# Designing a minibinder against a DNA-binding protein from Micromonospora echinospora

A surface that mixes charged and nonpolar side chains poses a chemical problem: a binder must cover the greasy patches without stripping water from charges it cannot pair. The site on this DNA-binding protein from Micromonospora echinospora was such a mixture, spread over helices, loops and a C-terminal tail. All structures and binding effects described here were predicted by computation, and none was measured in a laboratory.

Target sequence: MTDTSSAFTPPHPGAERARRDHAALFRVTERHADTEERRRRHGNAYVPEPYEAVSLVLALAVGAAELTPGEEPVDHADLMAALTLVPRVRADVDTLEAGLLSLARDRGMTWQEIAFGLGLGSAQAARQRFERVSGRTTPAAD

Starting binder, 65 residues: SVRRRIKQAVVFYFLRRILYRIIFREYFRYLEENGGEPTEEIREIFIDLLLEYQEEIREYALTLD

The starting design met the target mainly through its first helix. Binder I6 lay against target A98, S102, F130 and S134, while binder Y13 and F14 covered target L96. Binder R3, R16 and R17 formed salt bridges with target D106, D92 and E49, respectively, and the second helix reached the tail through R58 and L62. Each variant was made from the incumbent, the best design up to that point, and compared with it.

1. R3A, near the start of the first helix, left predicted binding unchanged. The arginine had formed a salt bridge with target D106, whereas alanine only grazed target S102. The bridge therefore seemed dispensable, perhaps because water solvates exposed charges about as well as a partner does. The starting design remained the incumbent.

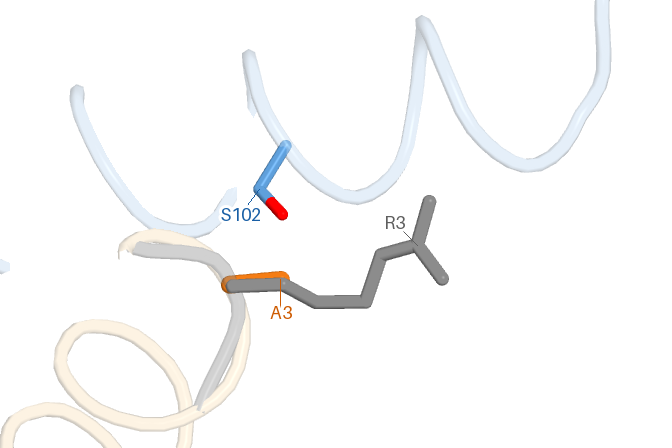
R3A near target S102, with the old side chain in gray, the new one in orange and the target in blue. Throughout, dashed lines are the polar contacts of just the one model drawn; some don't hold up in repeat predictions, and the text doesn't count them.

2. With R21I in the first helix, the variant was predicted to bind about as well as the incumbent. Arginine had brushed target V47 and P48, and isoleucine settled against V47. Binder E55 and R58 also picked up target H12, and binder A9 met target T138. The added contacts brought no evident advantage, and the change was dropped.

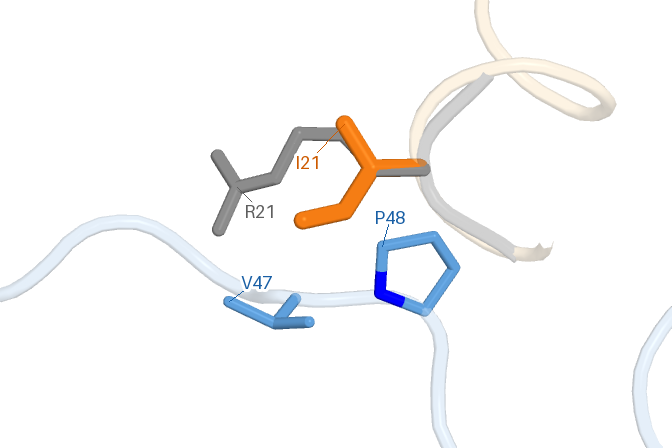
R21I beside target V47 and P48.

3. R5K, also in the first helix, made no real difference to predicted binding. Arginine had hydrogen-bonded to the backbone of target S134 and T137 and rested on T138. Lysine kept the positive charge but only skimmed target P139, so those hydrogen bonds apparently contributed little overall. R5 stayed.

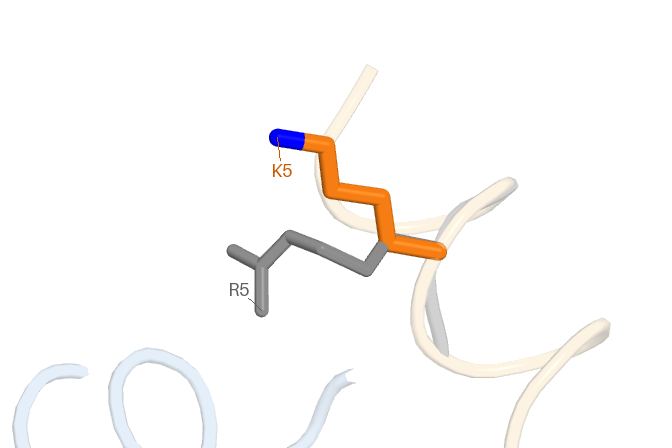
R5K, with no target residue near enough to be drawn.

4. The variant combining Q8P and V10A in the first helix was less likely to bind, by the model. Q8 had made only glancing contact with target P139, and V10 with target T95 and G99, yet the new binder could not be placed reliably on the target. Proline lacks the backbone NH needed for helical hydrogen bonding, making a disturbed helix a plausible cause, although the changes were not separated. Both were discarded.

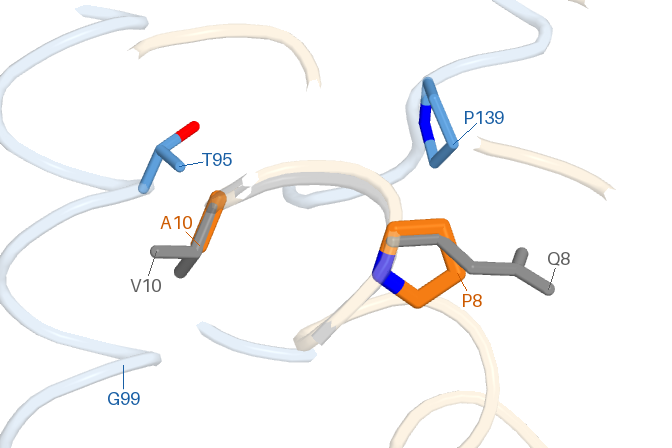
Q8P and V10A laid onto the earlier design's pose, with target T95, G99 and P139.

5. E44Q and L50A together, in the second helix, improved predicted binding. Neither original residue had held a steady contact with the target. Now Q44 hydrogen-bonded to target R19 and A50 sat against target H22. Binder Y20 also reached H22, while binder F24 left target P48. The smaller side chain at 50 may have let the helix approach more closely, but the credit could not be divided. This variant became the incumbent.

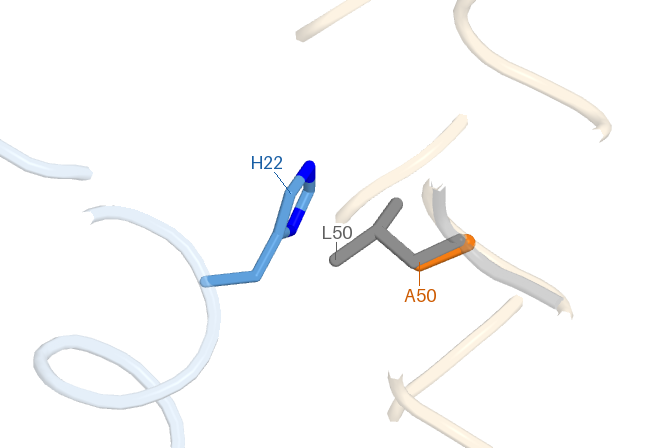
L50A next to target H22.

6. Predicted binding was unchanged by A9S in the first helix. Alanine had rested on target P139, and serine instead hydrogen-bonded to the backbone of target T138. A polar group must shed water to make such a bond, which may explain the even trade. A9 was retained.

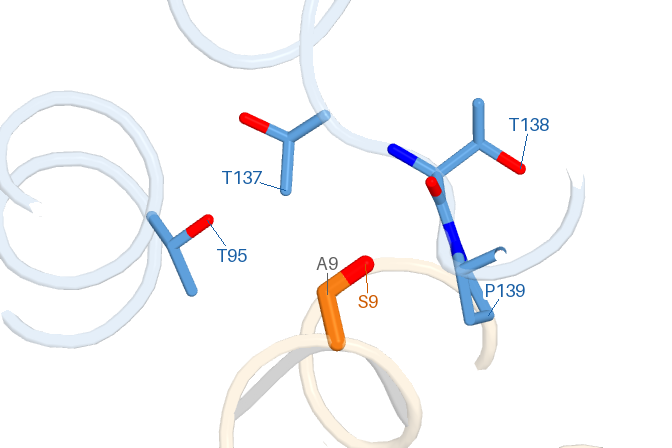
A9S with target T95, T137, T138 and P139.

7. The L49K variant, changed in the second helix, was predicted to bind more tightly. Neither leucine nor lysine touched the target consistently, and some contacts elsewhere disappeared, including a salt bridge between binder R16 and target D142. The contacts thus did not explain the gain. Lysine may have suited an exposed position or shifted the overall charge favorably. K49 joined Q44 and A50 in the new incumbent.

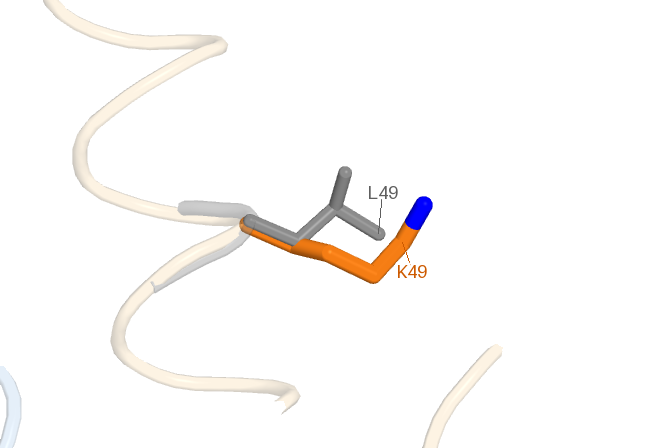
L49K, with no target residue close enough to appear.

8. Pairing A50Q with R58N in the second helix reduced predicted binding. Q50 stayed against target H22 and added a hydrogen bond to it, but binder Y20 lost its contact there. R58 had hydrogen-bonded to target H12 and to the backbone of target P139 and D142, whereas the shorter asparagine merely leaned on P139. Crowding at 50, lost reach at 58 or both could have been responsible. Neither change was kept.

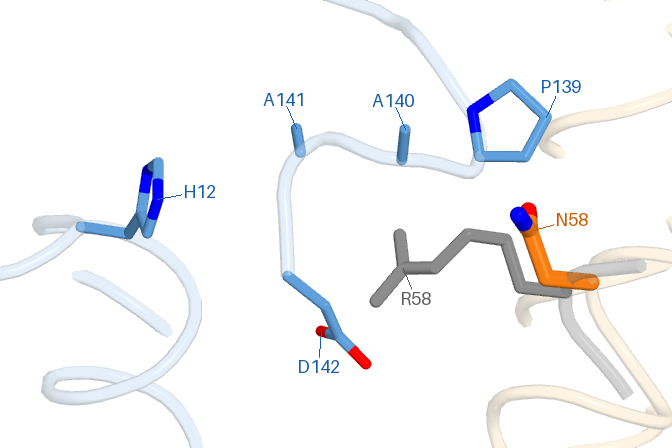
R58N with target H12 and the tail from P139 to D142.

9. F28H, in the first helix, left the design about as likely to bind, by the model. Phenylalanine had lain against target T29 and D34, and histidine replaced that packing with a hydrogen bond to D34. This polar part of the target seemed to accept either ring, and the incumbent stood.

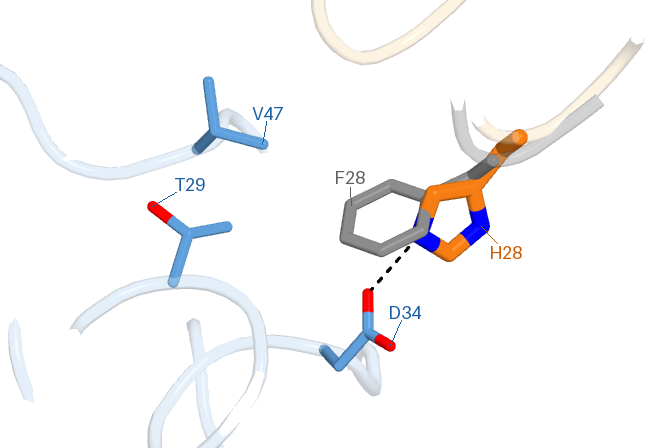
F28H near target T29, D34 and V47.

10. After V10L in the first helix, predicted binding was much the same. The longer leucine made fuller contact with target T95 and G99, which valine had scarcely reached, and binder V2 gained contact with target F130. There was apparently room for a larger side chain but little reward for filling it, so V10 stayed.

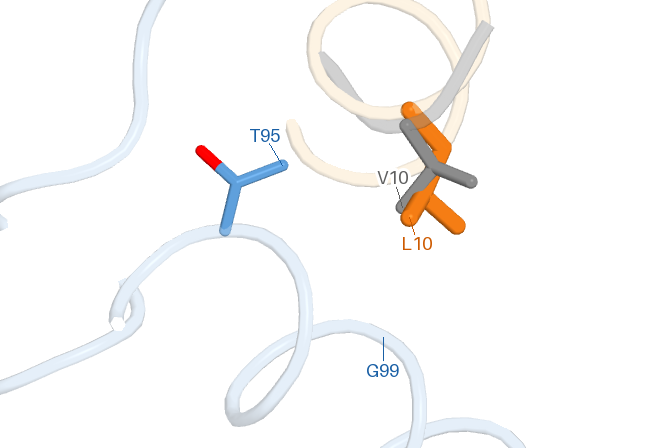
V10L facing target T95 and G99.

11. The charge reversal E55K, in the second helix, was predicted to bind neither better nor worse. Glutamate had rested against target H12, while lysine found no lasting partner. Binder L62 also lost target A140. Neither these contacts nor the sign of the charge appeared decisive, and the change was not carried forward.

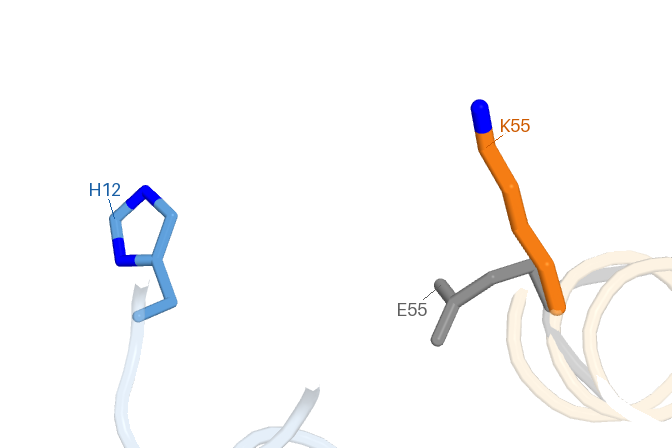
E55K and target H12.

12. I23D, in the first helix, had no appreciable effect on predicted binding. Both side chains only brushed target F26. Burying an unpaired aspartate is usually costly, so this tolerance suggested a position at the rim of the interface, still open to water. The incumbent kept I23.

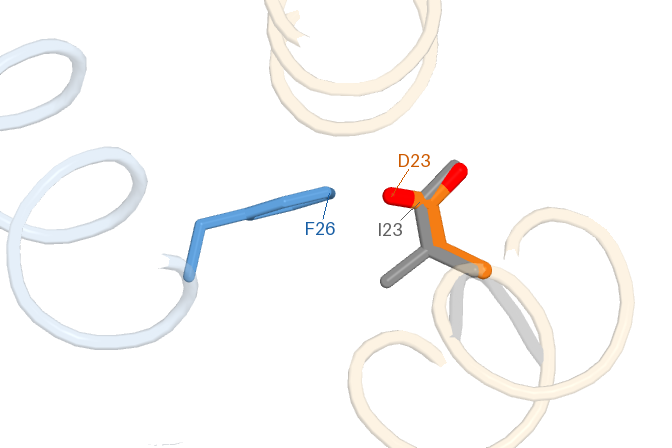
I23D beside target F26.

13. With A50Q alone, the binder was predicted to bind more weakly. Glutamine still lay against target H22, this time without a hydrogen bond. As in variant 8, binder Y20 lost H22 and binder L62 lost target A140. The A140 contact had also vanished without penalty in variants 11 and 12, which pointed to disturbed packing around H22 as the likelier cause. The small A50 was retained.

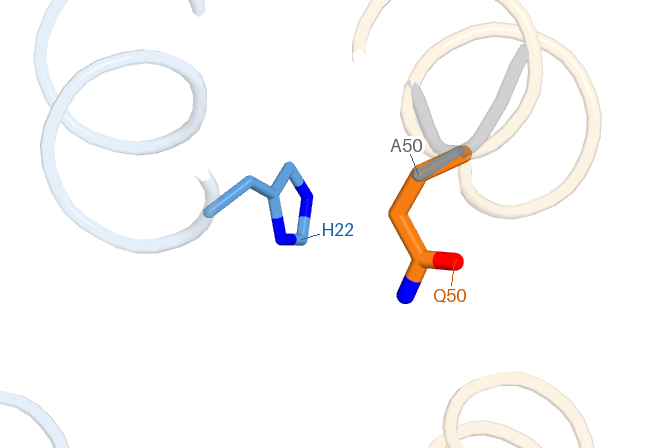
A50Q against target H22.

14. A variant carrying I6Q and F12L in the first helix was predicted to bind worse. Isoleucine had nestled among target A98, S102, F130 and S134. Glutamine hydrogen-bonded to the serines but kept its packing only with F130. L12 preserved the contact that F12 had made with target D142 and added P139, while binder R58 lost hydrogen bonds to target H12 and D142. Poorer nonpolar packing at 6 was a reasonable explanation, though neither change was tested alone. Both were dropped.

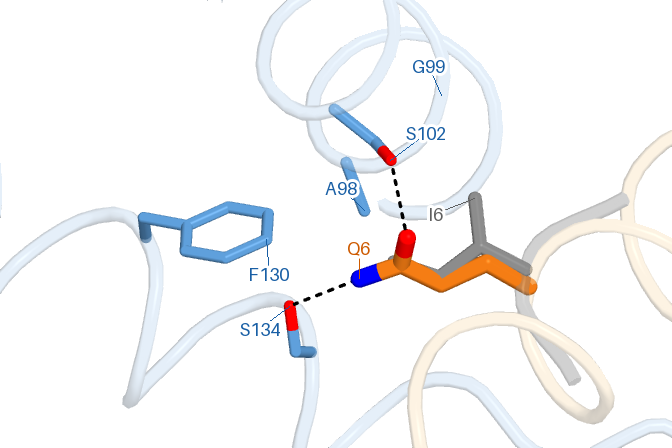
I6Q among target A98, G99, S102, F130 and S134.

15. Predicted binding was improved by F24Q in the first helix. Phenylalanine had contacted target L25, F26, T29 and V47, and glutamine kept all but L25. Nearby, binder I23 settled onto target F26 and binder F28 reached target E30, although binder L51 left target H22. A slimmer, more flexible side chain may have let its neighbors seat more closely. This variant became the incumbent.

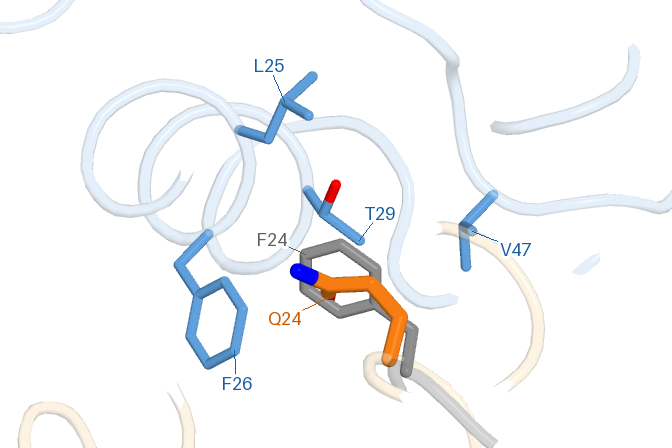
F24Q with target L25, F26, T29 and V47.

16. D48N, in the second helix, left predicted binding essentially where it was. The salt bridge from aspartate to target R19 became a hydrogen bond from asparagine. A neutral acceptor thus seemed to serve that arginine about as well as a negative charge. D48 remained.

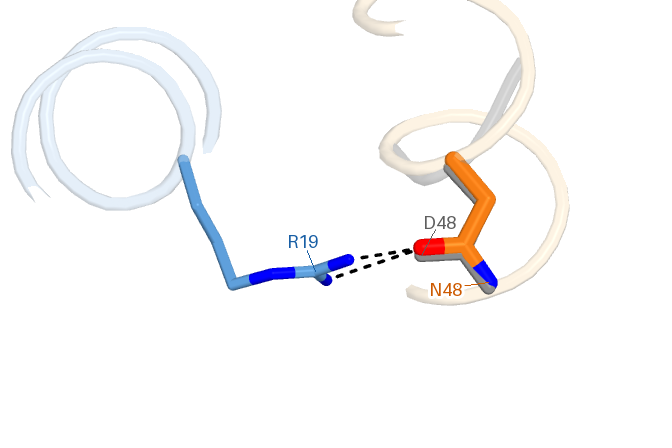
D48N beside target R19.

17. Y27H in the first helix, combined with L62V in the second, made binding less likely, by the model. Tyrosine had lain against target F26 and E30 and hydrogen-bonded to E30, whereas histidine kept only F26. Leucine had covered target P139 and A140, and valine reached only P139. Both replacements were shorter, so lost reach at either position might have accounted for the result. Neither was adopted.

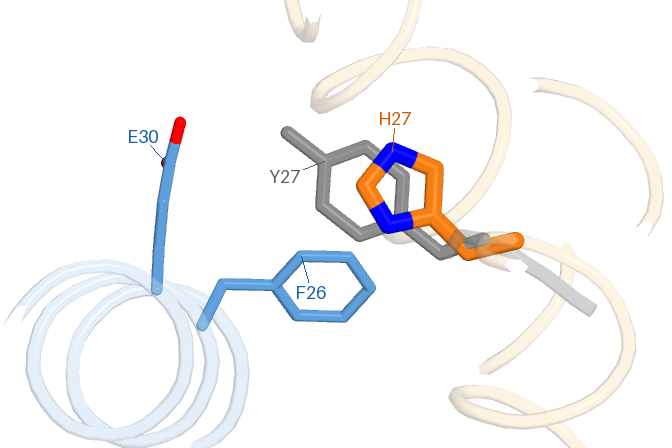
Y27H near target F26 and E30.

The best design overall was variant 15, which carried F24Q, E44Q, L49K and L50A. It was predicted to bind far better than the starting design, and its interface was modelled with confidence.

Final sequence: SVRRRIKQAVVFYFLRRILYRIIQREYFRYLEENGGEPTEEIRQIFIDKALEYQEEIREYALTLD

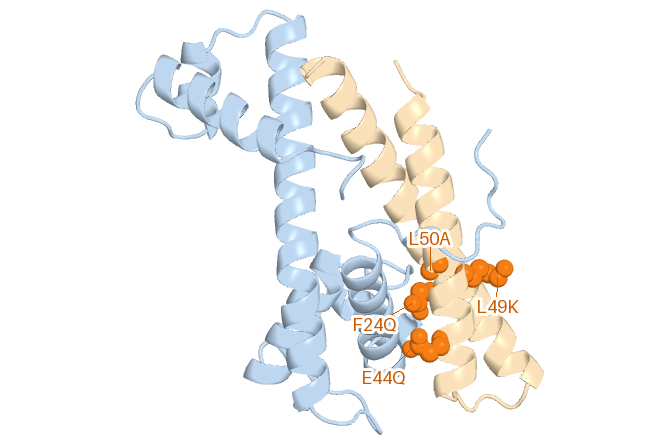
The whole final complex, with the target in pale blue, the binder in pale orange and side chains that differ from the start as orange spheres.

The predictions favored a binder that engaged the target with both helices. On the first, I6 filled the patch beside target F130, Y13 covered target L96, and R16 and R17 paired with target D92 and E49. Binder Y20 lay across target H22, L25, E49 and P50, and binder Y27 spanned target F26 and E30. On the second, F46 and I47 gathered around target F26, Q44 and D48 offered acceptors to target R19, and R58 and L62 held the tail. Many of these positions were never varied, so their roles rested on the modelled structure alone.

The clearest preferences, each isolated by a single change, were for small alanine over glutamine at binder position 50, glutamine over phenylalanine at 24, and lysine over leucine at 49, the last without any steady target contact. Paired changes suggested, less firmly, keeping a nonpolar side chain at 6, long hydrogen-bonding ones at 27 and 58, and leucine at 62. The predictions argued against added bulk facing target H22 and, probably, against proline within the first helix. Binder positions 3, 5, 9, 10, 21, 23, 28, 48 and 55 tolerated the single changes tried, and an extra hydrogen bond or packing contact was not enough in itself to improve predicted binding.